User: The target is a homeodomain-like domain-containing protein from Rhodospirillales.

Target sequence: MTVSYRQTYGYLPEPCVRLLEGGDEELMWRVVGRLGGNTVTVPVRLTAKCILVRELGQDDAARVWRIWRGDGAGGEIEVTVPRMTHAALKVRRRRLLSLIEAGVTVRDAARRLGVTERTAYLDLARARRDGEIATPQLDLFPGL

Starting minibinder: MKRSEFNTFYKIAEGLVFGDKETREKYLKVIKGMSEDLAKEFSEKLKKVENYSEEEKEELHDEILADILMVHDENQ

Computed backbone of the complex, before any changes:
């Protein structure tokens, strides 16, 4: 099931897709958080001096290394890691919309997401502006 | 908040930010009926809105809408 993550996260670069498929969501976010905005060299052999080990620790680095190298042959590869803020905002907005569609109040949704009520209302306003809320056609937010 | 209320507040925020002076004054009176403090804040934020870029207006619209929605929900 290689396509379902696009409905949840939108378009993700391939390195992030691999981390989701070969690892988990928390691993992907930790990698994006620690290495976002960098191009990382993935060496043929993982050593303690590698940026993966220094930033993620040995266990996470080994998981990421195996996932990104996969069946890779030959030399070093380079992986460009996207910045955390864009991906996090998209995930948060989608989680908020999902909670609202399920009937959760904005106050409760904000608490669950760890943001202020104002931030949650800002997310809703921006979602409407970006066309993610089909307001003229159907009542998508019965509890709103 | 009902969906019809969300749509109404969205239109009010549009009128406040993108509307002409008459429309803005009309909707500021509506906001004053909800909260005098909010109407004062919006009046201050909107003083130079005619000089804003489209991006600045869109950001201000989203912020004004969020404030309206939050005050409305607090009054329920």
């Amino acid at each position: 099931m290689t396509v379902s993550y696009r409905q949840t996260y939108g378009y993700l670069p391939e390195p992030c897709v691999r981390l989701l498929e070969g690892g988990d969501e928390e691993l992907m976010w930790r990698v994006v958080g620690r290495l976002g905005g960098n191009t990382v060299t993935v060496p043929v052999r993982l050593t303690a001096k590698c940026i993966l080990v220094r930033e993620l620790g040995q266990d996470d680095a080994a998981r990421v290394w195996r996932i990104w190298r996969g069946d890779g042959a030959g030399g070093e590869i380079e992986v460009t890691v996207p910045r955390m803020t864009h991906a996090a905002l998209k995930v948060r907005r989608r989680r908020l919309l999902s909670l609202i569609e399920a009937g959760v109040t904005v106050r409760d949704a904000a608490r669950r997401l760890g943001v202020t009520e104002r931030t949650a209302y800002l997310d809703l306003a921006r979602a409407r502006r970006d066309g993610e809320i089909a307001t003229p056609q159907l009542d998508l937010f019965p509890g709103l | 908040m009902k969906r019809s209320e969300f749509n109404t507040f969205y239109k009010i925020a549009e009128g406040l930010v993108f509307g002409d002076k008459e429309t803005r004054e009309k909707y500021l009176k509506v906001i004053k009926g909800m909260s005098e403090d909010l109407a004062k804040e919006f009046s201050e934020k909107l003083k130079k809105v005619e000089n804003y870029s489209e991006e600045e207006k869109e950001e201000l619209h989203d912020e004004i809408l969020a404030d309206i929605l939050m005050v409305h929900d607090e009054n329920q």

All structures and binding effects here are computed predictions, not experimental findings.

Would the binder change Thr23Glu be a gain or a loss for binding?

Reply: Neither, by prediction. Binder Thr23, in helix 2, has no lasting contact with the target, though the variant's placement is uncertain. The starting design remains the running best.

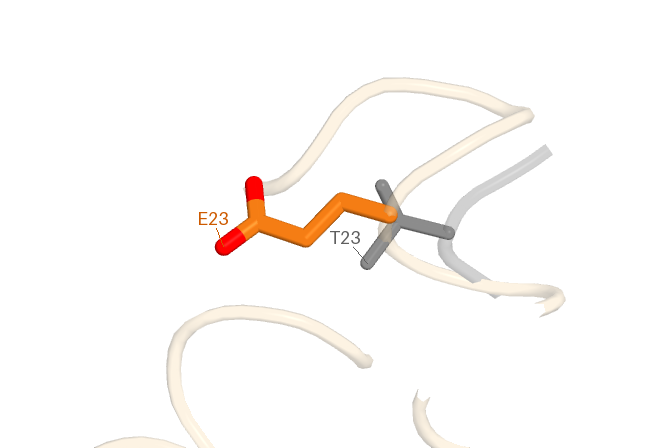
Thr23Glu, with the old side chain gray and the new one orange; target residues, blue in close-ups, are too distant to appear. These views use one predicted model apiece and draw its polar contacts as dashes; the discussion ignores those that don't recur across predictions.

User: Does Met1Glu/Glu63Gln/Leu69Val disrupt association with the target?

Reply: Yes, predicted association weakens, so the changes are dropped. Binder Met1 rests against target Leu144, while in helix 4, Glu63 grazes target Arg118 and Leu122, and Leu69 meets target Tyr121. Reduced hydrophobic contact could explain the loss, but the variant cannot be placed reliably.

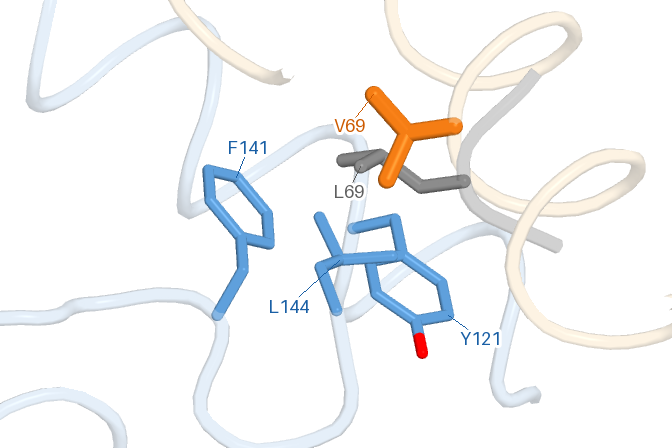
Leu69Val with target Tyr121, Phe141 and Leu144.

User: Predict the consequence of Tyr10Met/Ala66Thr/Met70Ala for target engagement.

Reply: Probably weaker engagement in the model, and the running best stands. Binder Tyr10, in helix 1, lies against target Arg128, while binder Ala66 and Met70 cover the patch around target Tyr121. The new contacts are uncertain, and no single change can be blamed.

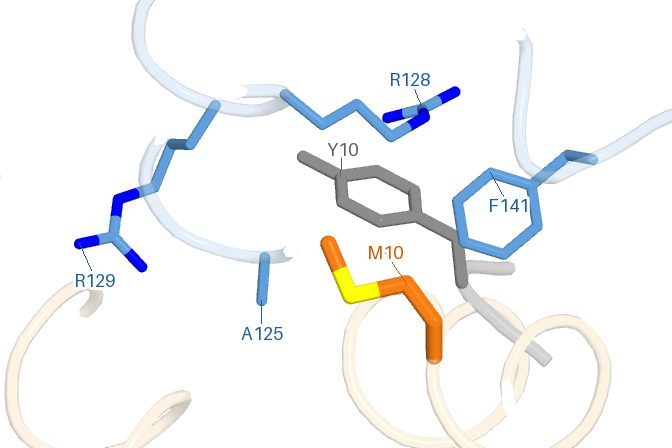
Tyr10Met with target Ala125, Arg128, Arg129 and Phe141.

User: Would Glu58Arg be a gain or a loss?

Reply: Neither is predicted, and it is not kept. This helix 4 position trades a salt bridge with target Arg129 for an encounter between like charges, yet stays against that residue. The bridge appears dispensable.

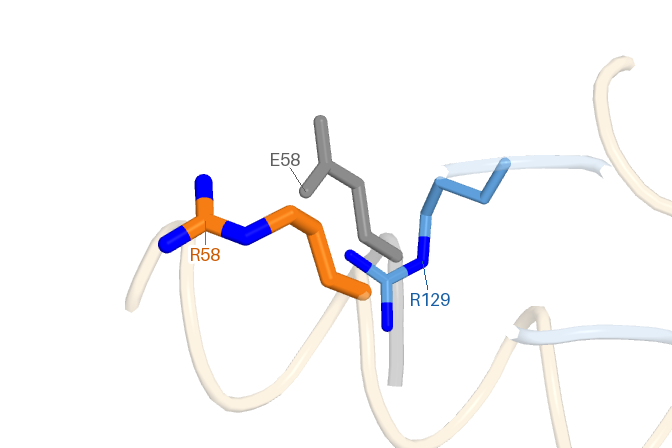
Glu58Arg with target Arg129.

User: Does Glu58Met/Asp62Glu/Leu69Phe disrupt association?

Reply: Yes, modelled association suffers, so nothing from this round carries forward. Binder Glu58 and Asp62 both pair with target Arg129. The changes remove one charge, extend the other and put a rigid ring where leucine meets target Tyr121. Without a dependable structure, the cause stays open.

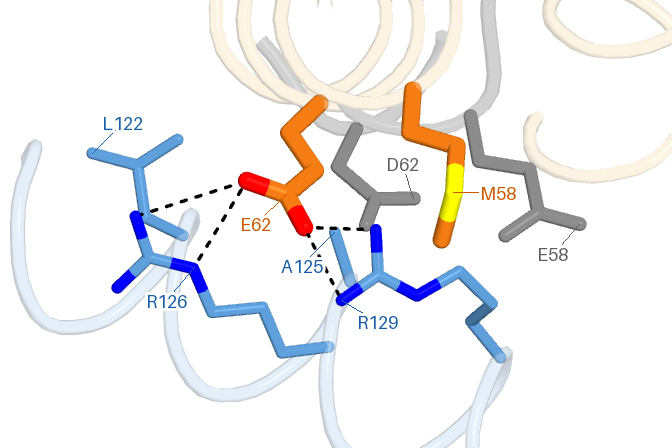
Asp62Glu and Glu58Met with target Leu122, Ala125, Arg126 and Arg129.

User: What should Ala66Gly do to engagement?

Reply: Weaker engagement is expected, so alanine stays. Its methyl group nestles against target Tyr121 and Leu122. The variant's placement is unclear, but glycine lacks that methyl and tends to loosen helices, and either could matter.

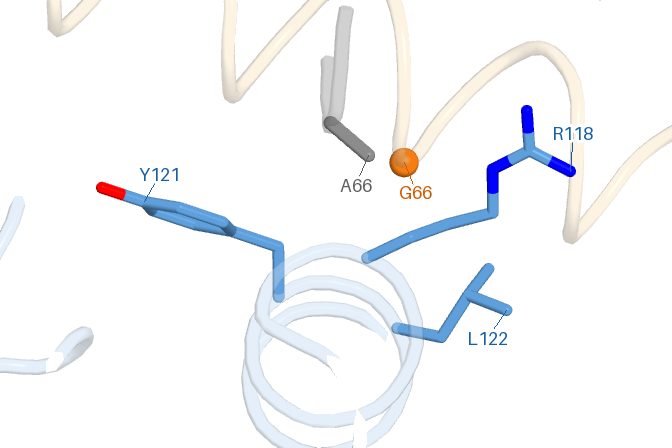
Ala66Gly with target Arg118, Tyr121 and Leu122.

User: Is Leu69Met a gain or a loss?

Reply: A predicted gain, making this the running best. Both side chains lean on target Tyr121, and flexible, unbranched methionine may fit the ring better. The contacts alone don't explain it: binder Arg3 also stops packing against target Leu138, and binder Asn7 loses its hydrogen bond to target Arg128.

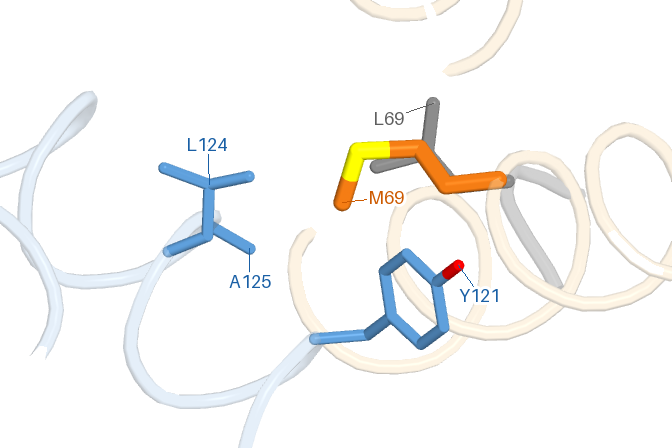
Leu69Met with target Tyr121, Leu124 and Ala125.

User: Does Arg3Leu disrupt association?

Reply: No, predicted association is about the same, and the change is set aside. In helix 1, arginine only brushes target Leu144, and leucine only brushes target Pro136 and Leu138. Binder Asn7 regains its hydrogen bond without evident benefit.

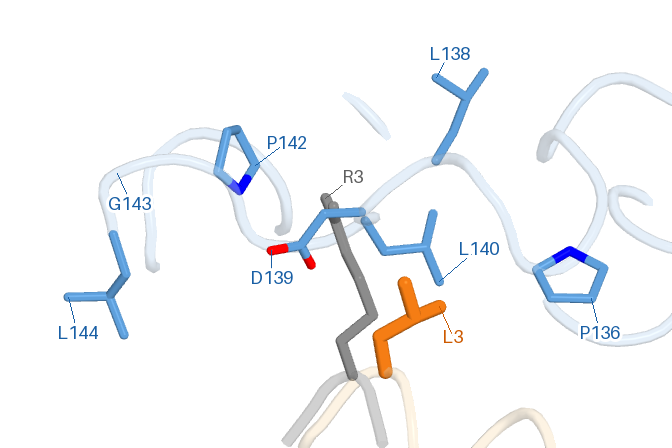
Arg3Leu with target residues including Pro136, Leu138 and Leu144.

User: Predict how Tyr10Leu/Glu58Phe/Leu65Lys affects engagement.

Reply: Far weaker engagement is predicted, leaving the running best unchanged. The original residues contact target Arg128, Arg129 and Ala125, respectively. Lysine may be unwelcome at a hydrophobic contact near arginines, but its effect is not isolated, and no reliable arrangement emerges.

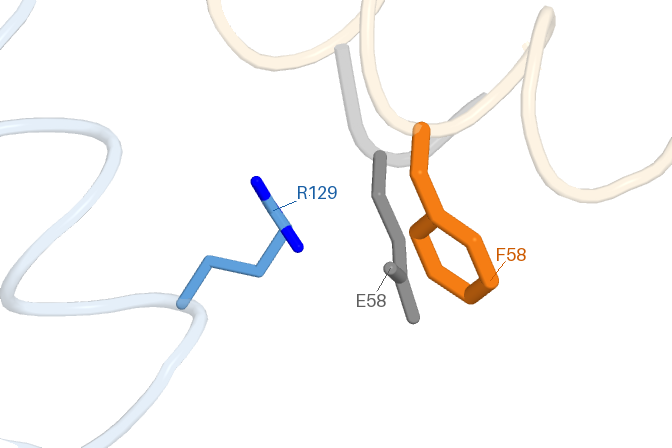
Glu58Phe with target Arg129.

User: Would Glu58Leu/Glu59Lys/Asp62Gly be a gain or a loss?

Reply: A predicted loss, so all three acids stay. They form salt bridges from helix 4 to target Arg126 and Arg129. The new geometry is uncertain, but removing them and adding a lysine plausibly spoils the charge match.

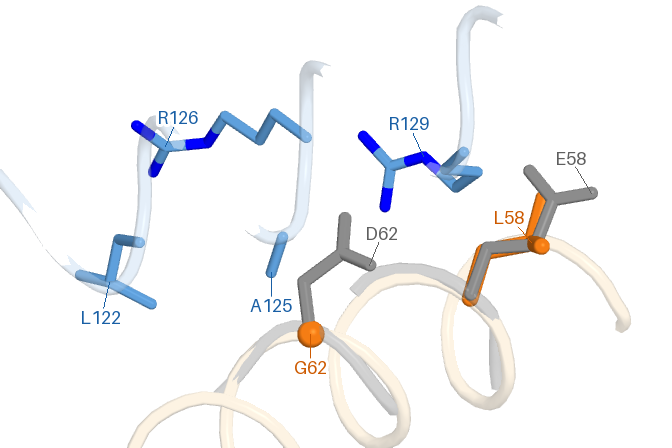
Asp62Gly and Glu58Leu with target Leu122, Ala125, Arg126 and Arg129.

User: Does Phe18Met disrupt association?

Reply: No, modelled association is essentially unaffected, and phenylalanine stays. Neither side chain at this helix 1 position keeps in touch with the target, which probably explains the indifference.

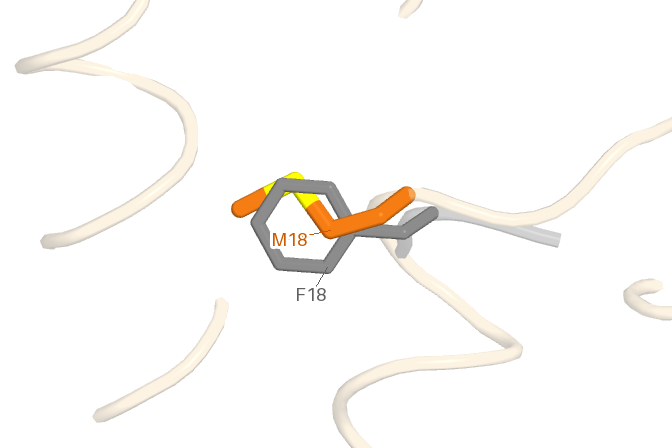
Phe18Met, with no target residue near enough to be drawn.

User: Predict the consequence of Arg3Leu/Met70Lys/Glu74Asp for engagement.

Reply: Stronger engagement is expected, and all three join the running best. The binder shifts, bringing its Leu3 onto hydrophobic target Ile100. Its Asp74, in helix 4, pairs with target Arg107, whereas glutamate has no steady partner. Its Lys70 only skims target Tyr121, giving up methionine's packing there and on target Glu117 and Arg118. Since Arg3Leu alone is neutral, the gain seems to need at least one companion change.

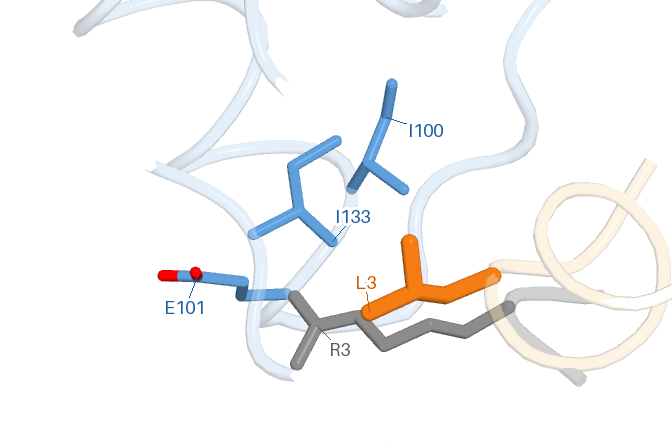
Arg3Leu with target Ile100, Glu101 and Ile133, the old binder overlaid on the new pose.

User: Would Phe6Leu/Ser43Glu/His72Tyr be a gain or a loss?

Reply: A large predicted gain, and this becomes the running best. In helix 1, Leu6 keeps phenylalanine's contacts with target Arg128 and Ile133, loses those with Leu124 and Ala125, and adds a backbone hydrogen bond to target Gln137. In helix 4, Tyr72 reaches target Leu140, which histidine does not. Binder position 43 stays off the interface, while binder Leu3 gains target Leu97, Glu101 and Thr135. A better hold on the target's loop may explain the gain, though no change earns sole credit.

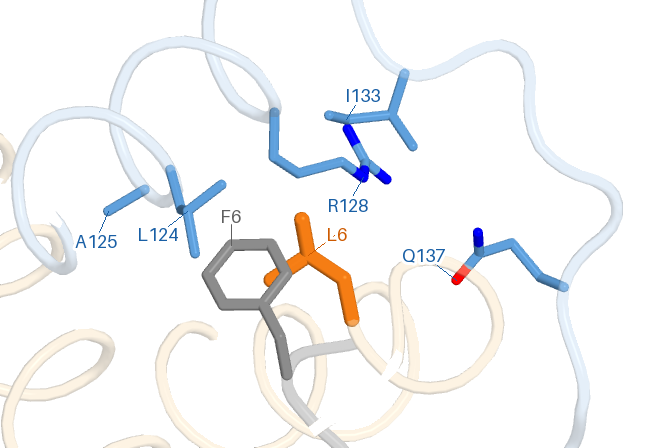
Phe6Leu with target Leu124, Ala125, Arg128, Ile133 and Gln137.

User: Does Asn7Met/Val30Phe/Asp67Glu disrupt association?

Reply: Yes, predicted association is far weaker, and the changes are discarded. Binder Asn7 hydrogen-bonds to target Arg128 and Gln137, whereas methionine merely rests against Arg128. In helix 4, Glu67 loses aspartate's salt bridge to target Arg118. In helix 2, Phe30 meets target Phe141 and Leu144, as valine does. The missing polar links are a plausible cause, though the added bulk could also matter.

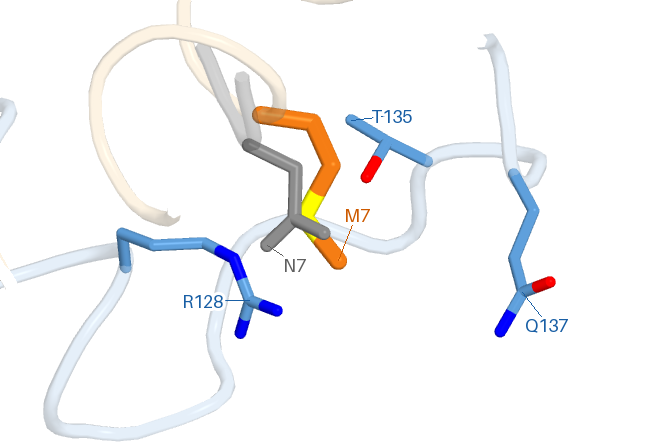
Asn7Met with target Arg128, Thr135 and Gln137.

User: What should His61Gln do to engagement?

Reply: Little difference is predicted, so histidine stays. From helix 4 it hydrogen-bonds to target Arg129, which glutamine only grazes. Either that bond matters little, or rearranged contacts along binder helix 1 make up for it.

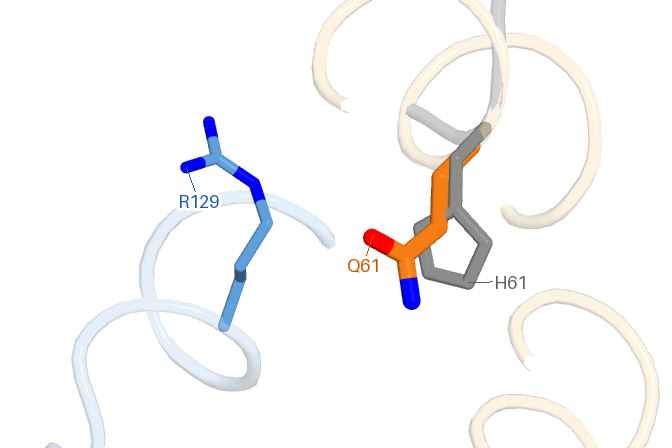
His61Gln with target Arg129.

User: Is Leu6Lys/Leu65Ala/Ala66Ile a gain or a loss?

Reply: A large predicted loss, so the running best holds. The changes put a positive charge by target Arg128 and Ile133, shrink the side chain covering target Ala125, and add branched bulk against target Tyr121 and Leu122. Any of these could upset the fit, but the variant's structure is too uncertain to tell.

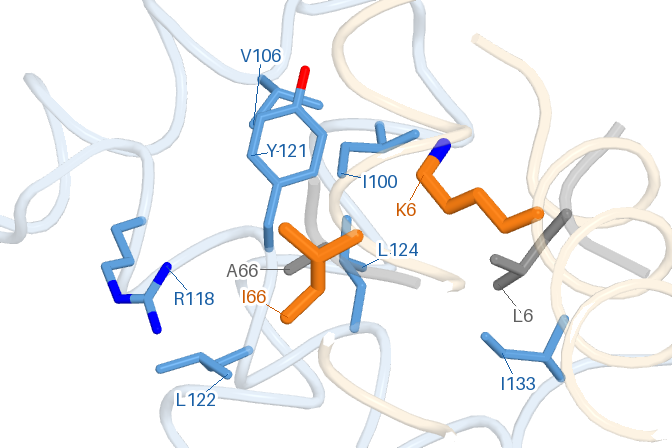
Leu6Lys and Ala66Ile with target residues including Tyr121, Leu122, Leu124 and Ile133.

User: Does Asn7Asp/Leu65Asn/Asp67Glu disrupt association?

Reply: Yes, computed association drops sharply, and none is kept. Binder Asp7 loses asparagine's hydrogen bonds and only skims target Arg128, despite their opposite charges. Polar Asn65 on the binder hardly reaches target Ala125, which leucine covers. Binder Glu67 again lacks the bridge to target Arg118, suggesting that length matters there, although neither round tests it alone.

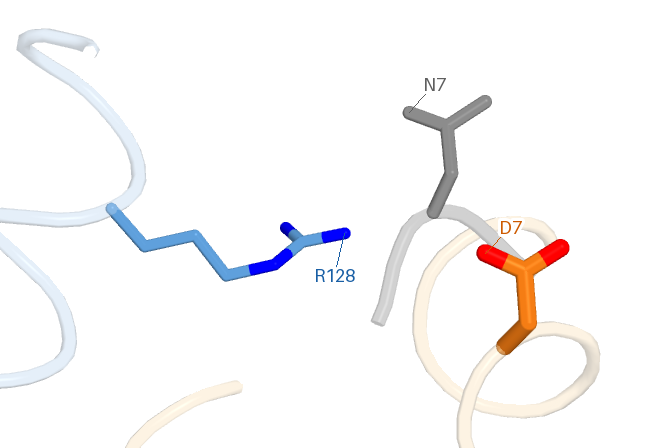
Asn7Asp with target Arg128, the old binder overlaid on the new pose.

User: Predict the effect of Ser4Lys/His61Gln/Lys70Gln on engagement.

Reply: About the same engagement is expected, and the changes are not adopted. In helix 1, Lys4 gives up serine's packing and backbone hydrogen bond with target Leu138. Binder Gln61 loses the bond to target Arg129, and binder Gln70 stays on target Tyr121 but lacks lysine's salt bridge to target Glu117. New contacts may compensate, including binder Leu6 on target Leu124 and a bridge from binder Glu58 to target Arg129.

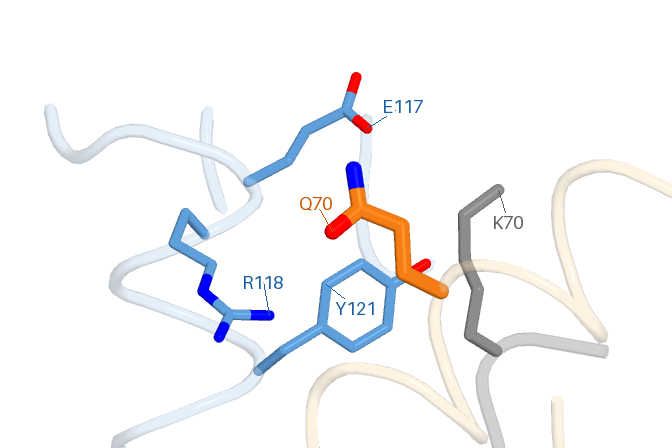
Lys70Gln with target Glu117, Arg118 and Tyr121.

User: Which design is best overall, and what does this target want from a binder?

Reply: The best carries Arg3Leu/Phe6Leu/Ser43Glu/Leu69Met/Met70Lys/His72Tyr/Glu74Asp. It is predicted to bind far better than the start, with a confidently modelled interface.

Final sequence: MKLSELNTFYKIAEGLVFGDKETREKYLKVIKGMSEDLAKEFEEKLKKVENYSEEEKEELHDEILADIMKVYDDNQ

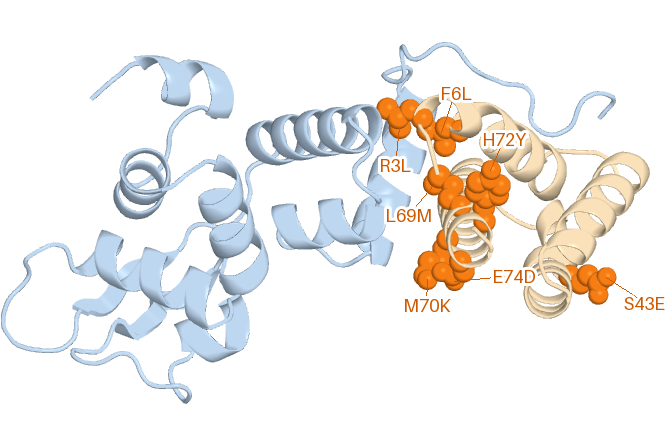
The final complex, with the target pale blue, the binder pale orange and side chains that differ from the start as orange spheres.

The predictions favor an interface carried by binder helices 1 and 4. Helix 4 covers the patch from target Tyr121 to Ala125 with nonpolar side chains: leucine at 65, small alanine at 66 and methionine at 69. Around them, binder Asp62 pairs with target Arg126 and Arg129, and binder Asp67 with target Arg118. Binder positions 58 and 61 appear more tolerant.

In helix 1, the favored design has leucine at 3 against target Leu97 and Ile100, leucine at 6 against target Arg128 and Ile133, hydrogen-bonding asparagine at 7, and tyrosine at 10 along target Arg128 and Arg129. Binder Tyr72 and Val30 add hydrophobic contact with the target's loop from Leu140 to Leu144.

The predictions argue against glycine at binder position 66. On the less certain evidence of combined changes, they also disfavor bulk at 66, small or polar residues at 65, positive charge at 6, replacing Asn7, lengthening Asp62 or Asp67, and stripping the acids from helix 4.